An arginine stands on a β-strand of the target, offering a positive charge and a flat guanidinium face beside a helix rich in acidic residues. The target is a DUF4189 domain-containing protein from Notoacmeibacter sp., possibly just one domain of it, and the binder is a nanobody of 123 residues. All structures and binding effects here are computed, not measured.

Target: MKTGLLKSAFVCCMLATGLAGITPAFAQDYYGAIAYSPERGAWGWAKDYQSQDEAEDRAMEECEQRSDGTECRVATWFRNGCGSLASGPNGWGADWGNSDWEAATKAMERCSEHSKDCKVKEKICVQQ

Starting nanobody: QVQLQESGGGLVQAGGSLRLSCTTSGLTNGRYTISWFRQAPGEEREFVGAIRSRRGKTDYADSVKGRFTISRDNAKNTFYLQMNSLKTEDTAVYYCAAWVTGSQGRGVPTDYWGQGTQVTVSS

Computed backbone of the complex, before any changes:
Amino acid sequence: MKTGLLKSAFVCCMLATGLAGITPAFAQDYYGAIAYSPERGAWGWAKDYQSQDEAEDRAMEECEQRSDGTECRVATWFRNGCGSLASGPNGWGADWGNSDWEAATKAMERCSEHSKDCKVKEKICVQQ
Amino acid sequence: QVQLQESGGGLVQAGGSLRLSCTTSGLTNGRYTISWFRQAPGEEREFVGAIRSRRGKTDYADSVKGRFTISRDNAKNTFYLQMNSLKTEDTAVYYCAAWVTGSQGRGVPTDYWGQGTQVTVSS
Repeated sequence: MKTGLLKSAFVCCMLATGLAGITPAFAQDYYGAIAYSPERGAWGWAKDYQSQDEAEDRAMEECEQRSDGTECRVATWFRNGCGSLASGPNGWGADWGNSDWEAATKAMERCSEHSKDCKVKEKICVQQ
Repeated sequence: QVQLQESGGGLVQAGGSLRLSCTTSGLTNGRYTISWFRQAPGEEREFVGAIRSRRGKTDYADSVKGRFTISRDNAKNTFYLQMNSLKTEDTAVYYCAAWVTGSQGRGVPTDYWGQGTQVTVSS
């Protein structure tokens, strides 16, 4: 009968994980959101939350305080990126992108579908 | 394919109560807000209150706080506006509307609206 070779498999695995200070570099998701009240023209934002719900809730709370009870809605949310809000006299738009420039350009495009004289109102990026 | 229909409007005396319904179809298990608005003749449309689909958080205009309550019945796909202590100033066409947040974070200004229901409060 052949004897097992048990010793070599266990020692090699331990040495490979001996760097206790090095964790796998999993990207932690960071969420942001922008909320907007078209009726009041007020907005709020949040960034660097670990969940979409928390980011949206915070953005909504900020918008509701600034709108004095006038309707707010989540205009955009974003994960590991940027969001932007644009508005004009007759409409608004919001979008997200991998950079503040991309988000703002897309928000302006959305706004321009509904209004002339759109302007960027906000650009927000999450950390990392 | 989102559709909204209001019902339950009518004539009521001041101090009375009325419950409006907003029956919905085509809403997903996504994130949306159902809002009530009203418009009196010759006036701009006014926000009344809203309920978020997630966690059911409500918000109200100051003019109706403590008198109006929004609720929902998920089994019937219906949202309610309970109006108590009605005043003649509450006379208006009442609308429900839906905002749906896009699946990839894009907010759109396209809203879904019902046709409205008349509420008349007599003195």

Numbering runs sequentially along each chain and follows no antibody scheme. The arginine is target R73, and the nanobody meets it with W99 and D111 of CDR3. Binder R31 in CDR1 and R52, R54 and R55 in CDR2 face the acidic helix, while framework F37 and F47 rest against target E71. Each mutant is made from the working design, the best so far, and compared with it.

With W99->F/G105->Q in place in CDR3, predicted binding is about the same as for the starting nanobody. The smaller ring still lies against target R73. The glutamine keeps the backbone hydrogen bond to target T76 and adds contact with target W96. The pair is not retained.

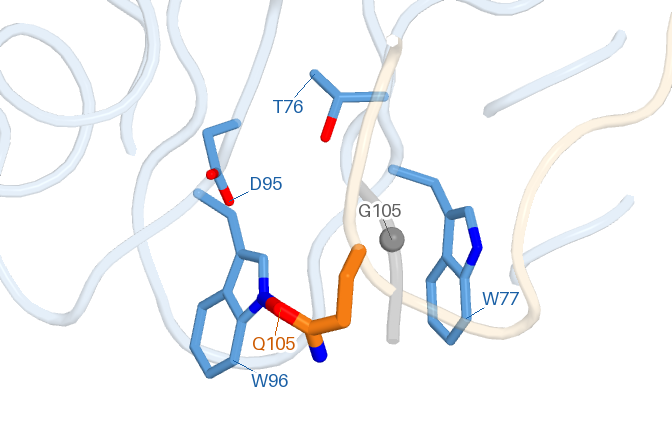
G105->Q near target T76, W77, D95 and W96, with the old side chain gray, the new one orange and the target blue. In every panel, a dashed line is a polar contact in that particular model; the description keeps to bonds found in a majority of the models.

Should K57->R be made in CDR2, recognition is expected to continue unaltered. The lysine only grazes target E61, whereas the arginine forms salt bridges with both E61 and E64. Exposed ion pairs often give little return for the water they displace, which may be why. K57 stays.

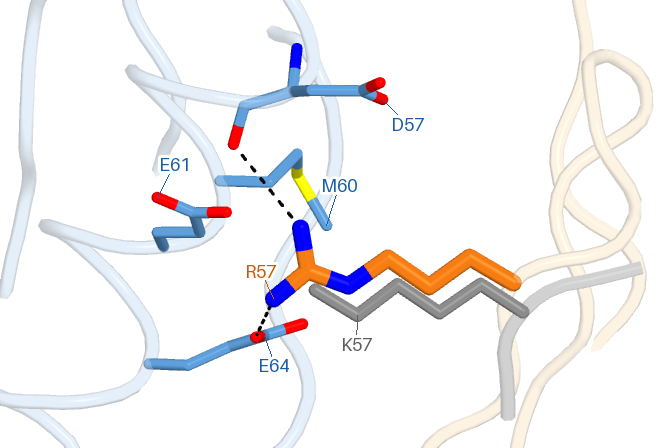
K57->R with target D57, M60, E61 and E64.

The R55->L variant, modelled with the target, is seemingly no different as a binder. Leucine gives up the salt bridge to target D57 and finds no lasting partner, and binder D59 loses contact with target E64. The bridge appears dispensable, perhaps because binder R52 also pairs with D57. The working design is unchanged.

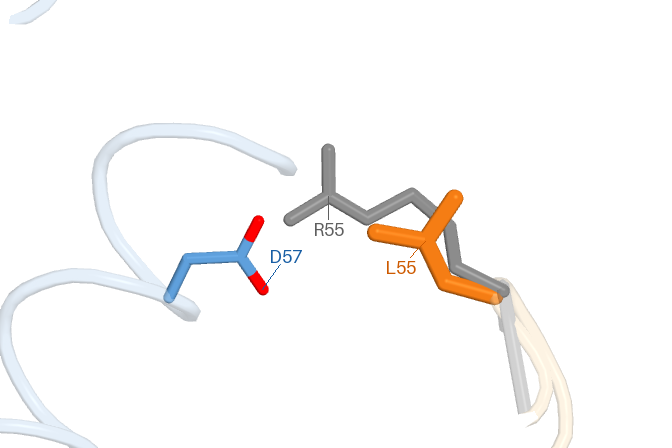
R55->L beside target D57.

The binder bearing R52->L/G105->V is predicted to underperform the working design. R52 had bridged target E56 and D57 and leaned on M60, while G105 bonded to target T76 through its backbone. The mutant cannot be placed reliably on the target, and the blame cannot be divided between its two replacements.

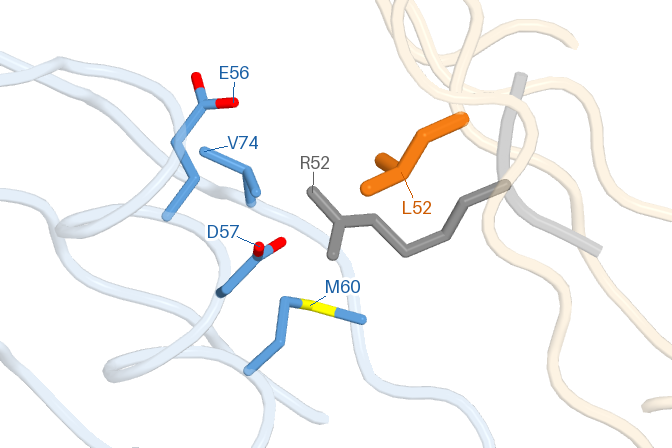
R52->L with target E56, D57, M60 and V74.

For G105->Q alone, the prediction is no change in affinity. The backbone bond to target T76 survives, the new side chain rests on T76 and W77, and binder V108 reaches target H114. These extra contacts bring no evident benefit, and the glycine stays.

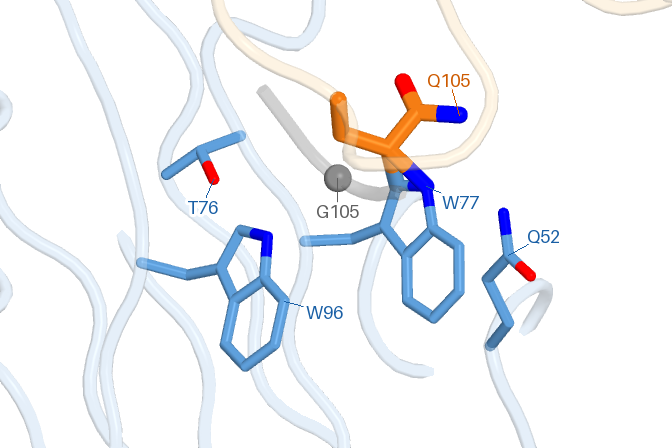
G105->Q among target Q52, T76, W77 and W96.

Once W99->D is made, the binder is expected to grip more loosely than the working design. An aspartate might seem a natural partner for target R73, but no dependable model of the complex emerges. The arginine, already paired with binder D111, probably gains more from a ring to lie against than from a second carboxylate.

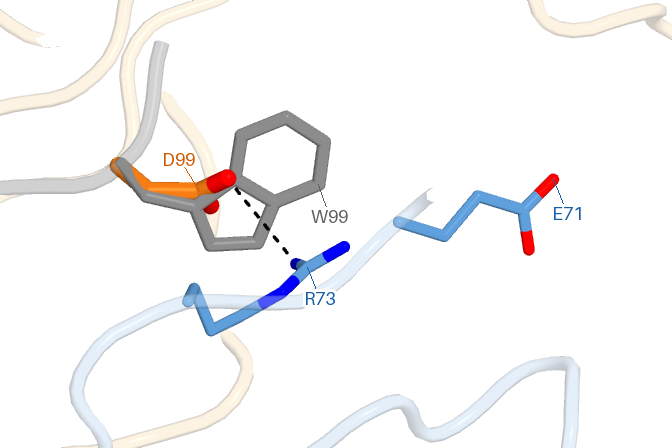
W99->D near target E71 and R73.

With W99->G/G105->M in place, predicted binding is far weaker, and the binder's position is again uncertain. Losing the ring against target R73 is a plausible cause, in line with the aspartate mutant, though the methionine may contribute.

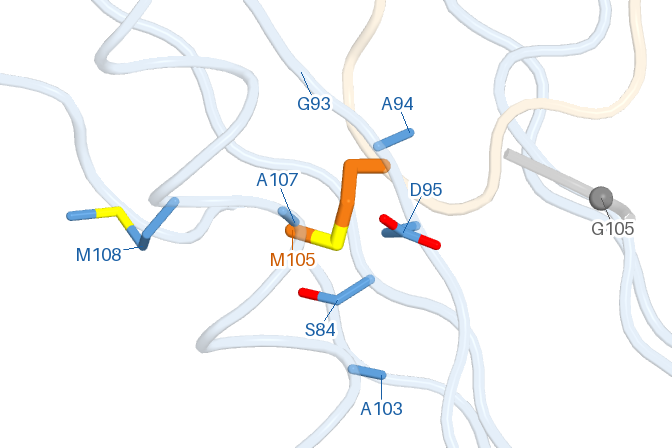
G105->M, laid onto the earlier design's pose, with target residues including G93, A94 and D95.

Should W99->F be made by itself, recognition is predicted to improve. Phenylalanine keeps the contact with target R73 and adds one with E71, so a single ring may fit here more comfortably than the bulky indole. The gain was not seen when G105->Q accompanied it. This mutant becomes the working design.

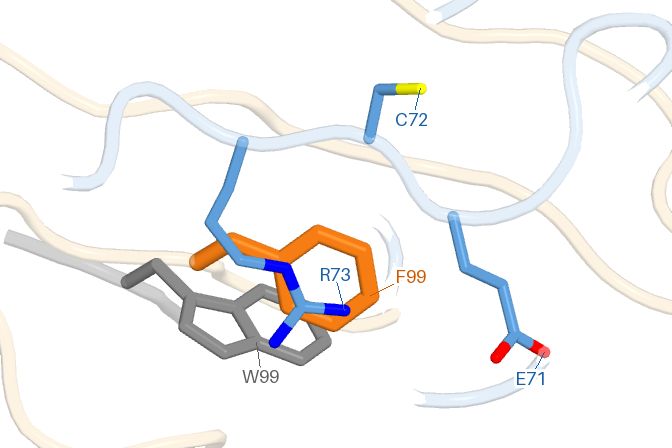
W99->F with target E71, C72 and R73.

The F99->Y variant, modelled in the complex, appears to be a much stronger binder. Tyrosine stays against target R73 and trades the contact with E71 for one with W92. The hydroxyl lengthens the ring without widening it, which plausibly lets it span the arginine and the tryptophan. Y99 is carried forward.

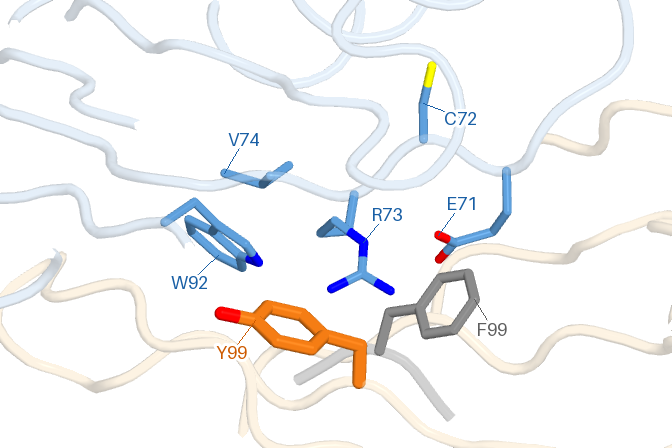
F99->Y with target E71, R73, V74 and W92.

The binder bearing R106->G/D111->E in CDR3 is predicted to fall far short of the working design. Glutamate preserves the salt bridge to target R73, but glycine forfeits the bridge to target D95 and the packing against D95 and R110. Binder Y99 also leaves target W92, and binder Q104 and G107 lose their backbone bonds to target W96 and A75. The loop seems loosened along its length.

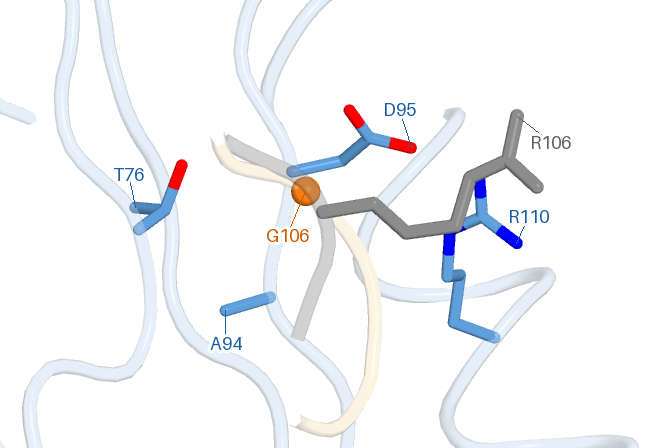
R106->G with target T76, A94, D95 and R110.

For G105->H, the predicted outcome is a loss of affinity. Histidine keeps the backbone bond to target T76, lies against W77 and W96, and hydrogen bonds to W96. Its neighbours, however, lose two links: binder Q104 to target W96, and binder R106 to target D95. The ring may win its contacts by displacing the loop.

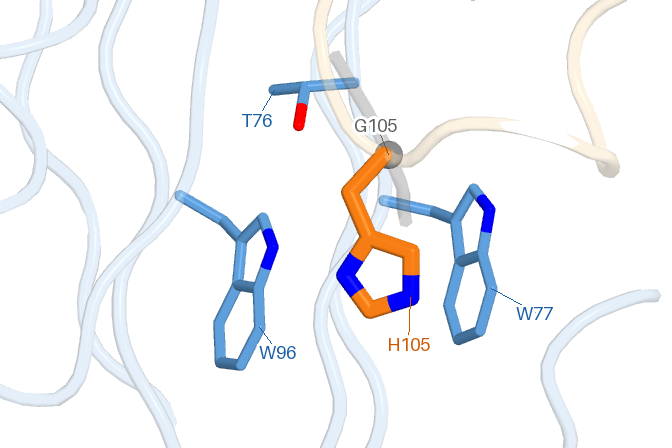
G105->H beside target T76, W77 and W96.

Once R106->G is made alone, the binder is expected to hold the target less tightly. Glycine merely brushes the surface where arginine paired with target D95, so the long cation seems worthwhile despite the like charge of target R110 nearby. The loss is smaller than in the double mutant, suggesting that D111->E added harm there.

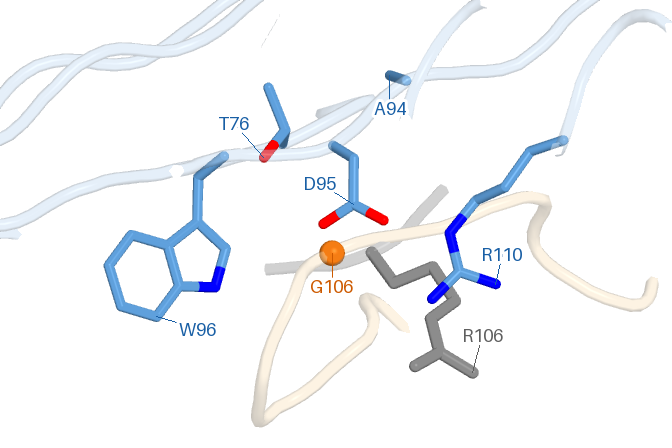
R106->G with target T76, A94, D95, W96 and R110.

With G30->E/G102->S in place, predicted binding is stronger than for the working design. Position 30 in CDR1 has no persistent target contact before or after, and position 102 in CDR3 keeps its backbone bond to target W77. Elsewhere, binder T101 settles against target V74, and binder D111 comes near the like charge of target E71. The contacts do not clearly explain the gain or assign it to either replacement. Both are carried forward.

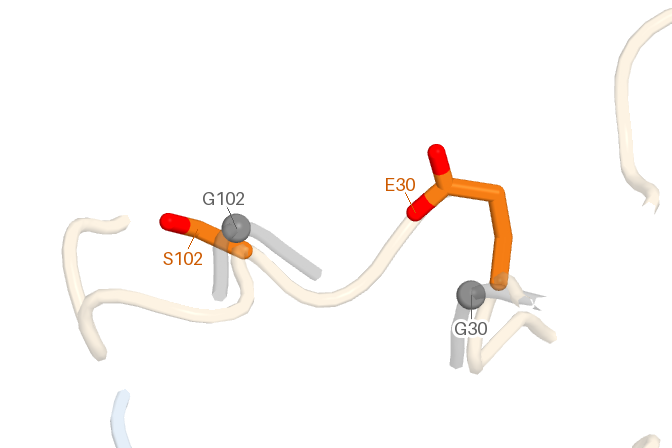
G30->E/G102->S, with no target residue close enough to be drawn.

Should S103->F be made in CDR3, recognition is predicted to deteriorate sharply. The ring, like the serine before it, scarcely meets target W77, while binder T101 gains a hydrogen bond to the backbone of target V74. The contacts leave so large a loss unexplained.

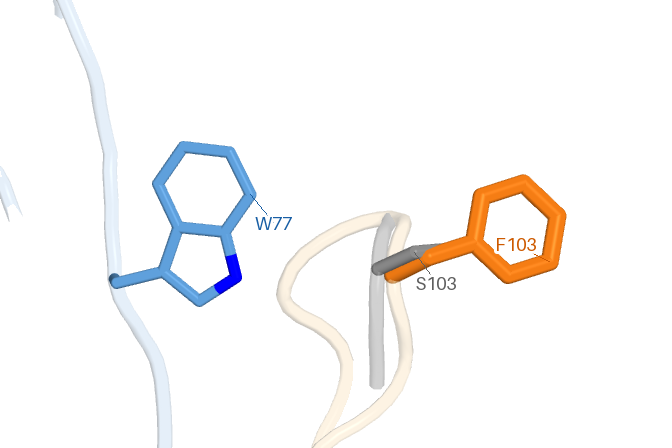
S103->F near target W77.

The G105->Q variant, modelled on the present working design, is seemingly a far weaker binder. Glutamine keeps the bond to target T76 and both packs and hydrogen bonds with W77 and W96, but binder Q104 loses its backbone bond to W96. The same replacement was neutral in the starting nanobody, so the loop may now sit in a way that leaves less freedom here.

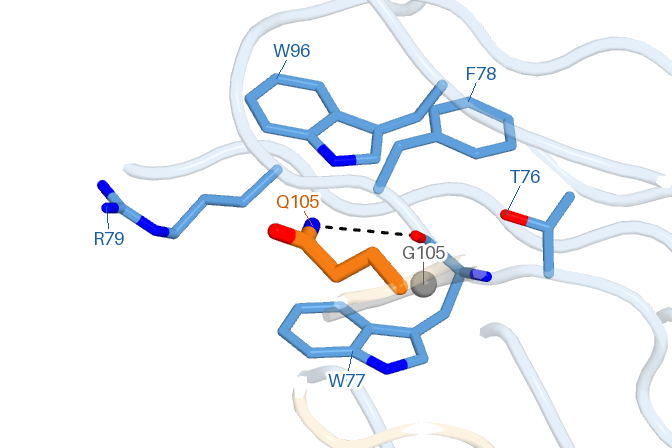
G105->Q with target T76, W77, F78, R79 and W96.

The binder bearing P109->L in CDR3 is predicted to perform far below the working design. Proline lies against target W92 and H114, whereas leucine keeps W92 and exchanges H114 for R110. Binder G105 gains a backbone bond to target W77, but binder K57, T101 and V108 lose their contacts with target D57, V74 and R110, respectively. Proline's rigid ring probably helps to shape the loop.

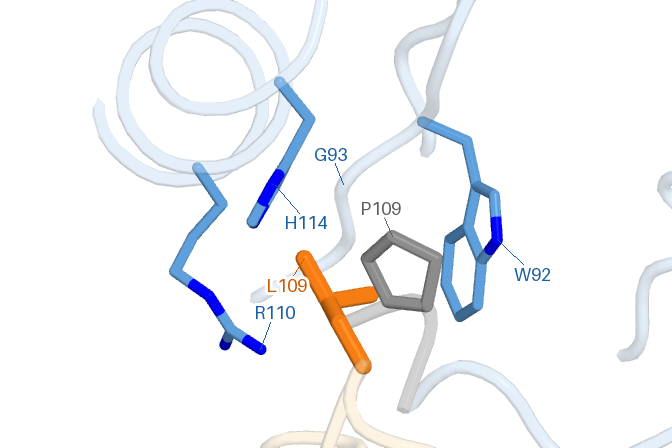
P109->L with target W92, G93, R110 and H114.

For R55->D, the prediction is a large loss of affinity. The contacts with target D53 and D57 vanish, and although binder R54 takes up a bridge to D57, binder F47, R52 and K57 each lose a packing contact. Leucine was tolerated here in the starting nanobody, so repulsion from the acidic helix is a likelier cause than the missing bridge alone.

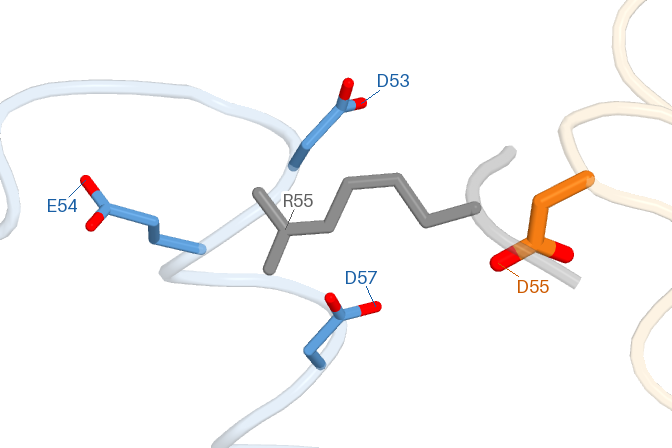
R55->D facing target D53, E54 and D57.

Once G105->S is made, the binder is expected to grip far more loosely. Serine retains the backbone bond to target T76, adds hydrogen bonds to T76 and the W77 backbone, and touches W77 and W96. These contacts do not account for the loss. Since even a small side chain fares badly, this version of the loop may need a backbone geometry that glycine adopts most easily.

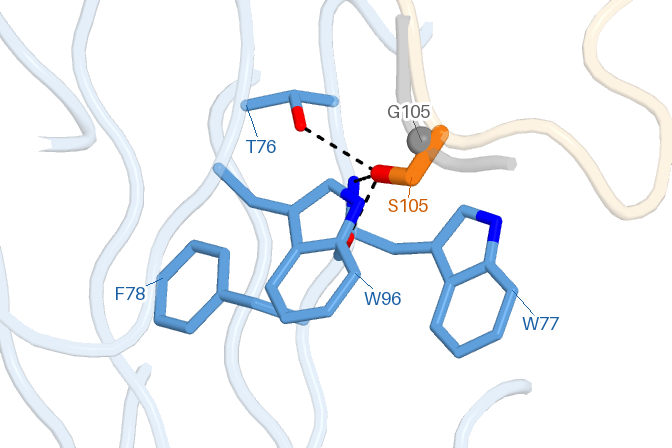
G105->S with target T76, W77, F78 and W96.

The best design overall carries G30->E/W99->Y/G102->S. It is predicted to bind far better than the starting nanobody, and its interface is modelled with confidence.

Final nanobody: QVQLQESGGGLVQAGGSLRLSCTTSGLTNERYTISWFRQAPGEEREFVGAIRSRRGKTDYADSVKGRFTISRDNAKNTFYLQMNSLKTEDTAVYYCAAYVTSSQGRGVPTDYWGQGTQVTVSS

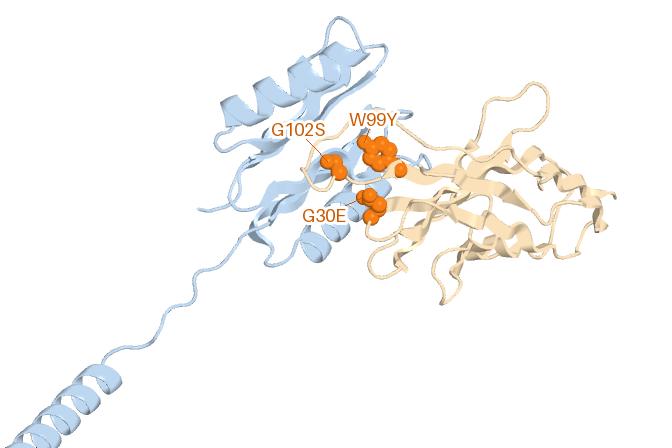
The whole final complex, target pale blue and binder pale orange, with the side chains that differ from the start as orange spheres.

The predictions favor a binder whose CDR3 lies along the target's strands, held by backbone hydrogen bonds from S102, Q104, G105 and G107. Binder position 99 needs an aromatic ring against target R73, with tyrosine, which also reaches target W92, the best of those tried. The loop does best with arginine at 106 for target D95, proline at 109 against target W92 and H114, glycine at 105 and serine at 103, while D111 keeps its pairing with target R73. E30 and S102 are favored as a pair.

Toward the acidic helix, the favored design presents the positive charges of R31, R52, R54 and R55, though not every salt bridge appears necessary and additional ones need not help. The predictions argue against an acid at binder position 55 or 99, a bulky ring at 103, and a side chain at 105, however many contacts it seems to add.